The target was bacterial serine acetyltransferase.

Target sequence: MGLPERLVSKRGSRLARLALMPFNISIPAAVEIGKDFRLVHYGFGTIILPEVTIGDRVRIYHQVTVGRKDAHLTRDQSGFERIVIGDDVVLFPGCKVLGGPGVTTIGNGTMIGANAVLLTSTGENEIWAGNPARLVGHRKDL

Starting nanobody (both chains numbered sequentially): QVQLVESGGGLVQAGGSLRLSCAASGSIPDIIETGWYRQAPGKQRELVAAIDFEDRISYADSVKGRFTLSRDNAKNTVYLQMNSLKPEDTAVYYCNVIASNSYWGQGTQVTVSS

The predicted pose of the binder on its target:
Amino acid sequence: MGLPERLVSKRGSRLARLALMPFNISIPAAVEIGKDFRLVHYGFGTIILPEVTIGDRVRIYHQVTVGRKDAHLTRDQSGFERIVIGDDVVLFPGCKVLGGPGVTTIGNGTMIGANAVLLTSTGENEIWAGNPARLVGHRKDL
Amino acid sequence: QVQLVESGGGLVQAGGSLRLSCAASGSIPDIIETGWYRQAPGKQRELVAAIDFEDRISYADSVKGRFTLSRDNAKNTVYLQMNSLKPEDTAVYYCNVIASNSYWGQGTQVTVSS
Repeated sequence: MGLPERLVSKRGSRLARLALMPFNISIPAAVEIGKDFRLVHYGFGTIILPEVTIGDRVRIYHQVTVGRKDAHLTRDQSGFERIVIGDDVVLFPGCKVLGGPGVTTIGNGTMIGANAVLLTSTGENEIWAGNPARLVGHRKDL
Repeated sequence: QVQLVESGGGLVQAGGSLRLSCAASGSIPDIIETGWYRQAPGKQRELVAAIDFEDRISYADSVKGRFTLSRDNAKNTVYLQMNSLKPEDTAVYYCNVIASNSYWGQGTQVTVSS
């Protein structure tokens, strides 16, 4: 486990949050994170909303945004509830996972390609790419 | 726009060998998977072999032991070595790369005569 992952695990601490500033990472304490979480390329520039649940063995690259589609609305006006990222998900560099209304789920084992803009829930073991992201394949031999 | 260029197809007698190549016309960063698919007339396109970003290789059961997928990163080229070819291997073979988008080649015909 690298330094950014250790700091994120302790992000309830003010000292850990200060130490995370050079990485330009925003992952609030409210984000539930499973075991063996990894920030690939230190997670530079990755931003995740508080209403996010992350499963086990998830890998998140740099410049990833996990946010809501309706960011122009206040939380009171938004139908956004939560984004659930399943186990074994990989979020490739620069991808945007934009949830709502309601609960948006990224199924176990799913990969979101670099710079893809995901606007819907996915199934399990899928590969999504493009802007807007679409199903382009399935993971082999999981 | 990046294009995939396949080569190496052709006509071969049963038991023979062919080597397919797939090269990208430009750089494709952050590749999730590269692979070969095939489609015989009147049939659905099917996976033949794929290699993922962690270098894990998968083969269709029908080709295991006969086909070998390899990658030359210096040349940005993926190869499919096809040995012990059977008439049932006759199809158009397509290269596919999945990254920020999904790229497909135009296909190369492989015909195996009995």

All structures and binding effects described here came from computation rather than measurement.

## Variant 1: I98L

I98L altered a binder CDR3 residue that rested against target I127 and V136. The predicted interface was far worse than that of the starting design, which remained the working design. No reliable binding pose emerged, suggesting that this hydrophobic patch needed isoleucine's particular branching.

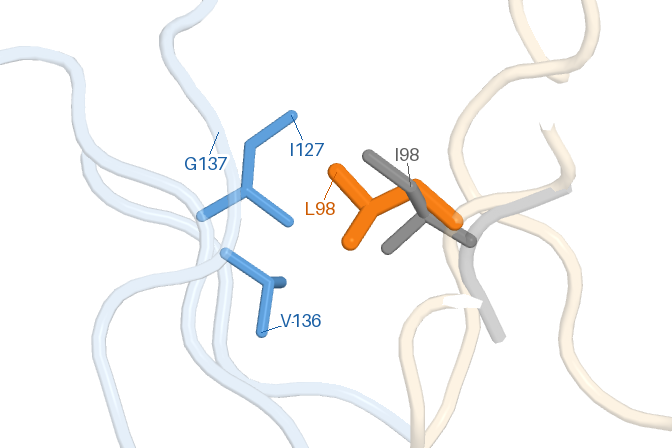
I98L overlaid on the earlier pose near target I127, V136 and G137, with the old side chain gray, the new one orange and target residues blue. Throughout, dashed lines are the polar contacts of just the one model drawn; the text goes by what most predictions agree on, which may be fewer bonds.

## Variant 2: A99L and S100V

Binder A99 grazed target G113, A114 and A129, while neighboring S100 contacted A114 and shared a backbone hydrogen bond with G130. With A99L and S100V applied, binding was presumably much reduced. The pose became uncertain, perhaps because the added bulk disturbed the close approach of the backbones.

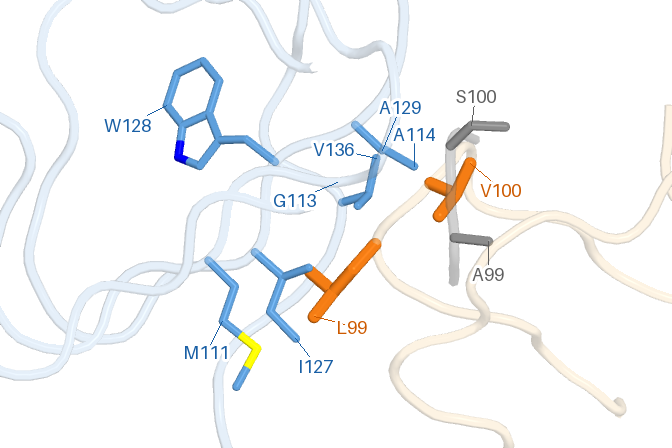
A99L and S100V overlaid on the earlier pose near target G113, A114 and A129.

## Variant 3: S58D and S102T

S58D and S102T replaced binder serines touching target K140 and V136, respectively. The variant greatly underperformed the working design in prediction and had no dependable pose. Aspartate may have been repelled by nearby target D141, but the two effects were not separable.

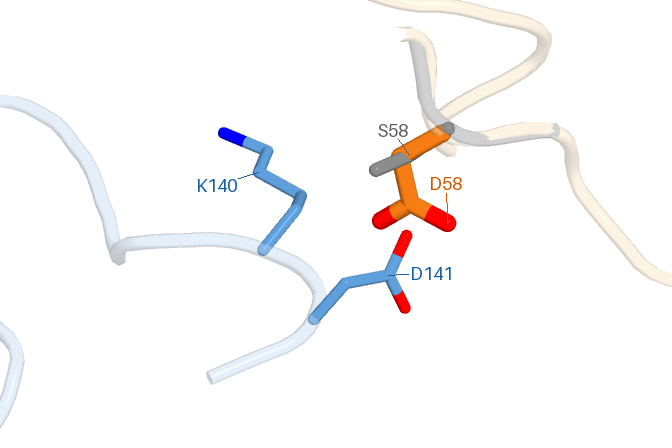
S58D overlaid on the earlier pose near target K140 and D141.

## Variant 4: P29S

P29S changed a binder CDR1 proline with no persistent target contact. Predicted affinity fell sharply, and the binder could not be placed confidently. Contacts did not explain this, although proline may have restrained the loop.

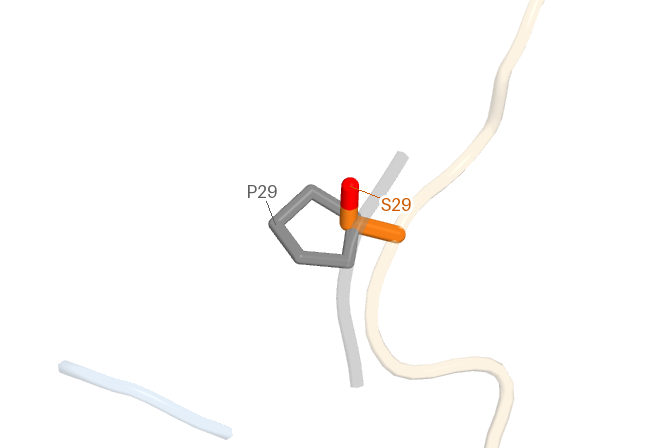
P29S, with no target residue close enough to draw.

## Variant 5: I32L and S100Y

Binder I32 lay against target F92 and I127, and S100 against A114 and G130. Together, I32L and S100Y were strongly detrimental to modelled binding. No clear pose remained; either altered hydrophobic packing or crowding by tyrosine could have been responsible.

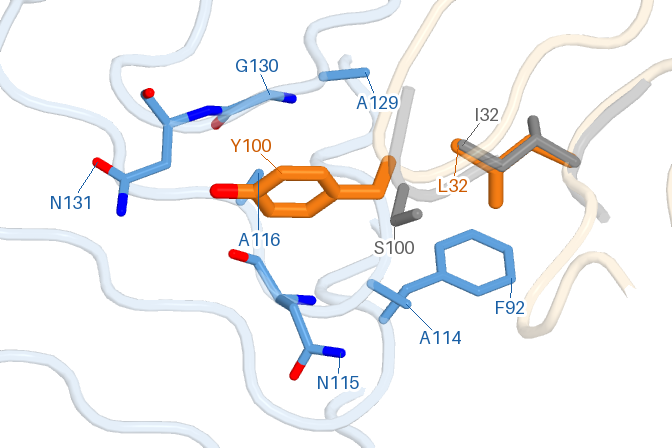
I32L and S100Y overlaid on the earlier pose near target F92, A114 and G130.

## Variant 6: F53L and S100A

F53L removed a binder CDR2 ring that contacted target R59, F92 and M111, and S100A removed a hydroxyl near A114. The computed outcome was strongly negative for binding, with no trustworthy pose. Leucine may have covered the ring's site poorly, though its effect was not isolated.

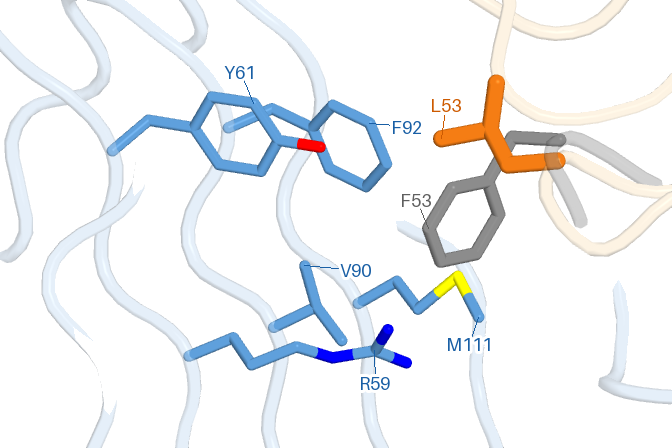
F53L overlaid on the earlier pose near target R59, F92 and M111.

## Variant 7: F53Q

F53Q alone replaced the same binder ring with an amide. The predicted interface was far worse than that of the working design, and the pose was unresolved. Glutamine was probably a poor partner for nonpolar target F92 and M111.

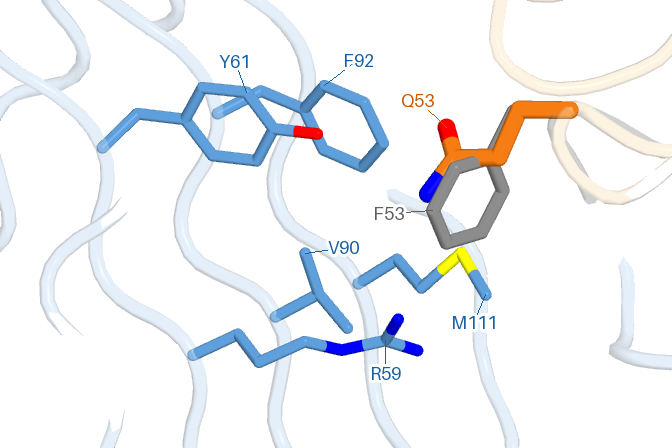
F53Q overlaid on the earlier pose near target R59, F92 and M111.

## Variant 8: S100K and N101A

Binder S100 bonded to the backbone of target G130, and N101 hydrogen-bonded to R134. With S100K and N101A, binding was presumably much weaker. No convincing pose was found, possibly because the pair removed a hydrogen-bonding group and put positive charge near R134.

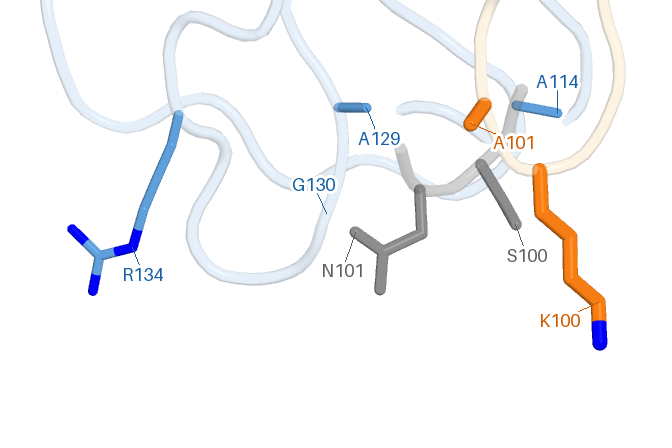
S100K and N101A with target A114, G130 and R134.

## Variant 9: A99Y and S102N

A99Y enlarged the binder alanine that skimmed target G113, A114 and A129, while S102N changed the serine against V136. This variant was predicted to outperform the working design and took its place.

Y99 packed against target A114 and formed a backbone hydrogen bond with it, and N102 kept the V136 contact. Binder D30 and S100 lost their packing against A114, but D30 reached target Y61, and I32 reached M111 and G113. The pair may therefore have reseated both CDR1 and CDR3.

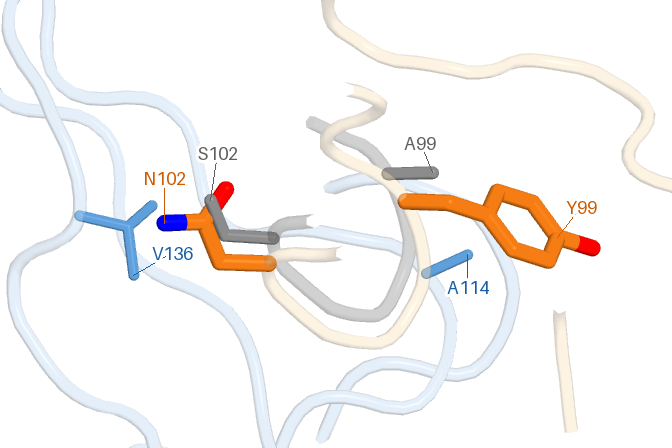
A99Y and S102N with target A114 and V136.

## Variant 10: R56K and S58G

In CDR2, binder R56 sat near the like-charged target R139, while S58 touched K140 and hydrogen-bonded to D141. With R56K and S58G, predicted affinity rose, and both replacements entered the working design.

K56 and binder D52 now contacted target L142, which G58 only brushed. Lysine kept the positive charge but was no longer close to R139, so reduced repulsion plausibly helped.

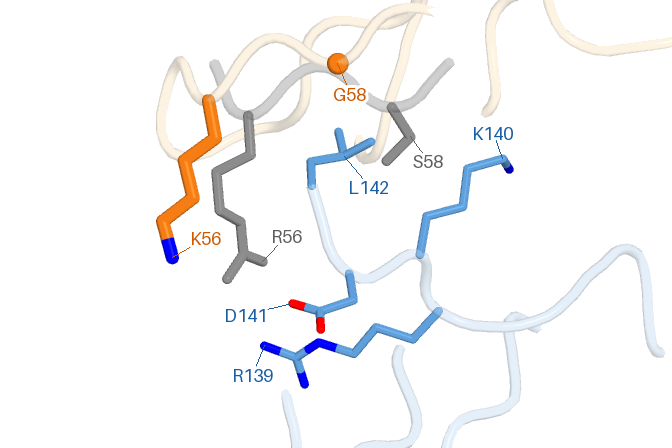
R56K and S58G with target R139, K140, D141 and L142.

## Variant 11: F53N

F53N shortened the binder residue now nestled against target R59, V90, F92 and M111. It was highly detrimental to predicted binding and left no credible pose. As with glutamine, a polar amide apparently could not substitute for the broad aromatic surface.

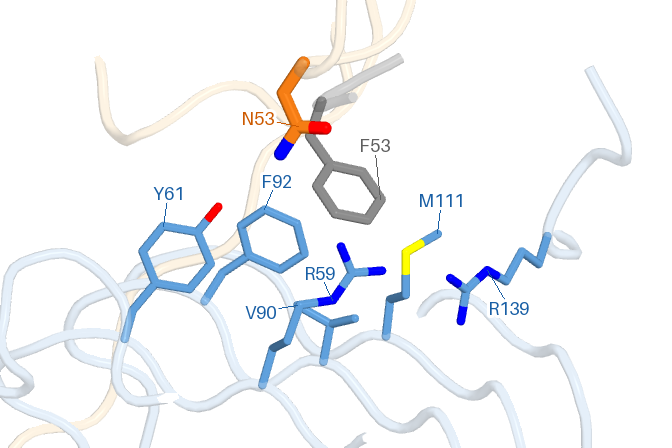
F53N overlaid on the earlier pose near target R59, V90, F92 and M111.

## Variant 12: I31T

I31T changed a binder CDR1 residue in marginal contact with target F92. The computed outcome was strongly negative for binding. T31 only grazed target H41 and Y61, which hardly explained the loss; isoleucine may have supported the loop's shape.

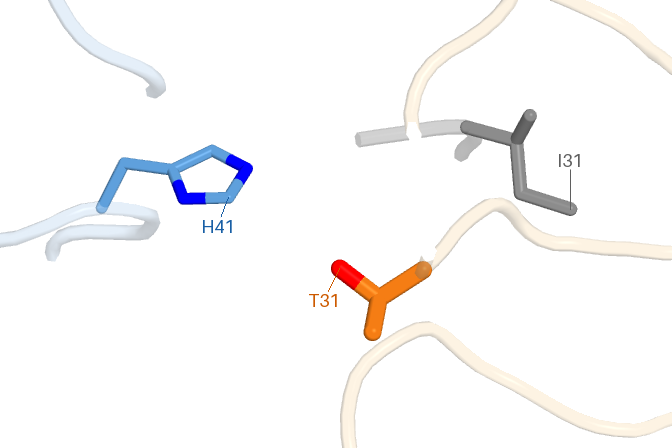
I31T near target H41, with the old binder overlaid on the new pose.

## Variant 13: E33R

E33R reversed the charge of a binder CDR1 residue that formed a salt bridge with target K140. The predicted interface was better, and this variant became the working design.

R33 formed a salt bridge with target D141 and a hydrogen bond to the H138 backbone. Binder framework L47 switched from K140 to D141, D30 gained contact with F92, and I98 with V136. Hydrogen bonds from binder Y37 to target K140 and from D30 to H41 disappeared. Arginine's reach and its two polar partners probably outweighed those losses.

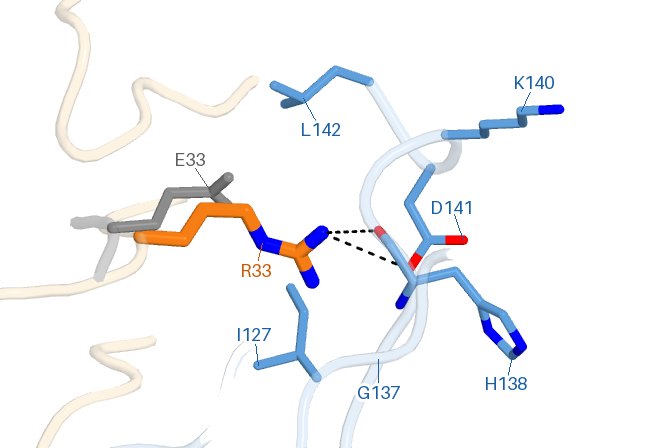
E33R with target H138, K140 and D141.

## Variant 14: G58S

G58S restored serine where the binder glycine lightly touched target L142. Binding was presumably maintained, and the working design kept glycine. S58 packed against L142, while binder L47 lost contact with D141. This suggested that R56K mattered more in variant 10, although R33 had since changed the surroundings.

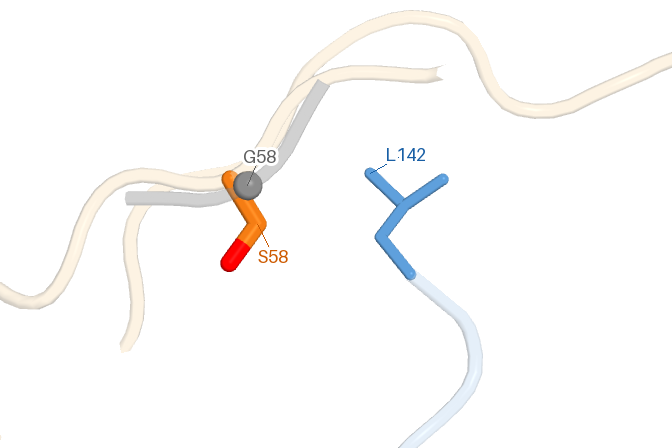
G58S with target L142.

## Variant 15: E54L and Y99A

Binder E54 formed salt bridges with target R59 and R139, and Y99 packed and hydrogen-bonded against A114. With E54L and Y99A, the binder underperformed the working design in prediction.

L54 scarcely reached R59, and A99 lost the backbone bond. Binder F53 also left R59, and D30 traded Y61 and F92 for A114. Both the lost charge pairing and the looser CDR3 contact may have contributed.

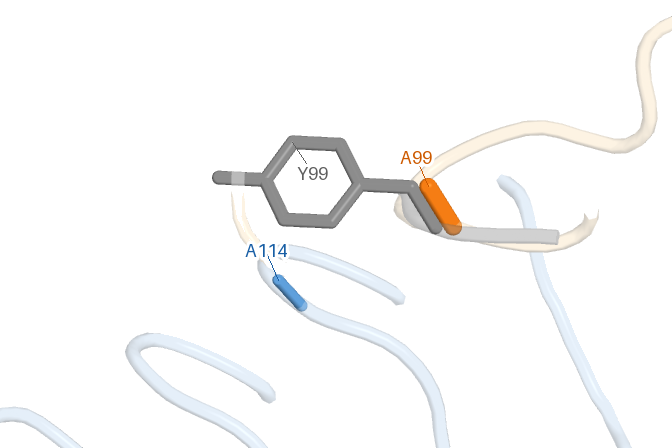
Y99A with target A114.

## Variant 16: E54L and S100A

E54L again removed the binder charge facing target R59 and R139, this time with S100A at the residue bonded to G130. Predicted affinity fell steeply.

A100 retained that backbone bond and touched A114, whereas L54 formed no salt bridges and F53 again left R59. The contacts pointed toward the missing glutamate, but a role for the serine hydroxyl could not be excluded.

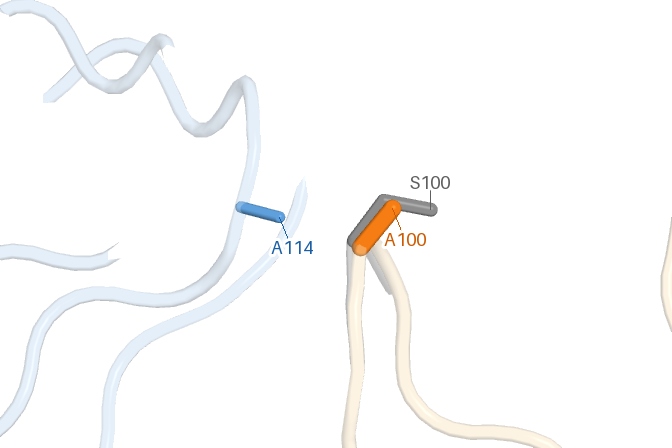
S100A with target A114.

## Variant 17: P29S

P29S was applied to the current working design, where the binder proline still lacked a lasting target contact. It was neutral for predicted binding and was not retained. S29 made no stable contact either. The contrast with variant 4 suggested that the improved interface depended less on loop rigidity.

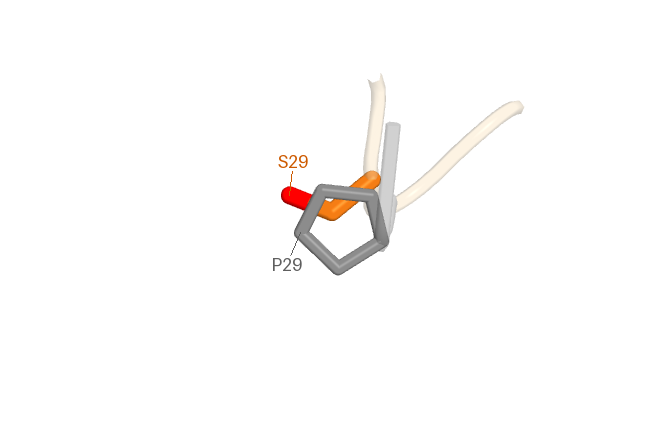
P29S, with no target residue near enough to show.

## Final design and target preferences

The best design was variant 13, carrying E33R, R56K, S58G, A99Y and S102N. It had a confidently modelled interface and was predicted to bind far better than the starting nanobody.

Final sequence: QVQLVESGGGLVQAGGSLRLSCAASGSIPDIIRTGWYRQAPGKQRELVAAIDFEDKIGYADSVKGRFTLSRDNAKNTVYLQMNSLKPEDTAVYYCNVIYSNNYWGQGTQVTVSS

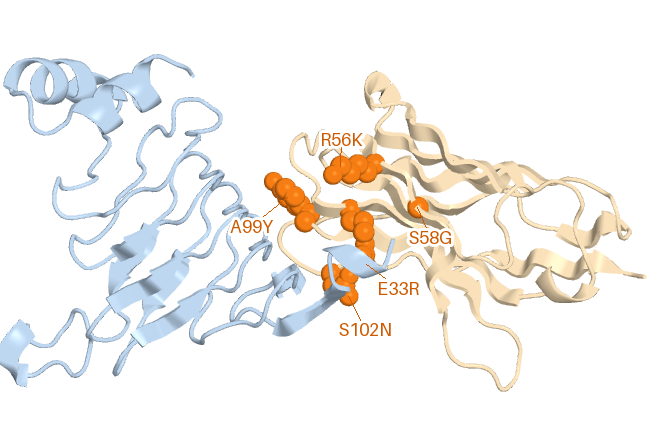
The final complex, with the target pale blue, the binder pale orange and side chains differing from the start as orange spheres.

The predictions favored a hydrophobic center: an aromatic binder F53 against target V90, F92 and M111, with isoleucines at binder 32 and 98 covering the surface from F92 to I127 and V136. Around it, they favored arginine at 33 for target H138 and D141, glutamate at 54 for R59 and R139, and lysine at 56. In CDR3, the preferred combination was Y99, a small S100 and N102, with backbone bonds to target A114 and G130. Support for positions 32, 54, 56, 99, 100 and 102 came only from paired replacements.

Binder position 58 accepted glycine or serine, and position 29 tolerated serine only in the improved design. The predictions disfavored polar amides at 53, leucine at 98, threonine at 31, and combinations that enlarged residue 100 or removed the charge at 54.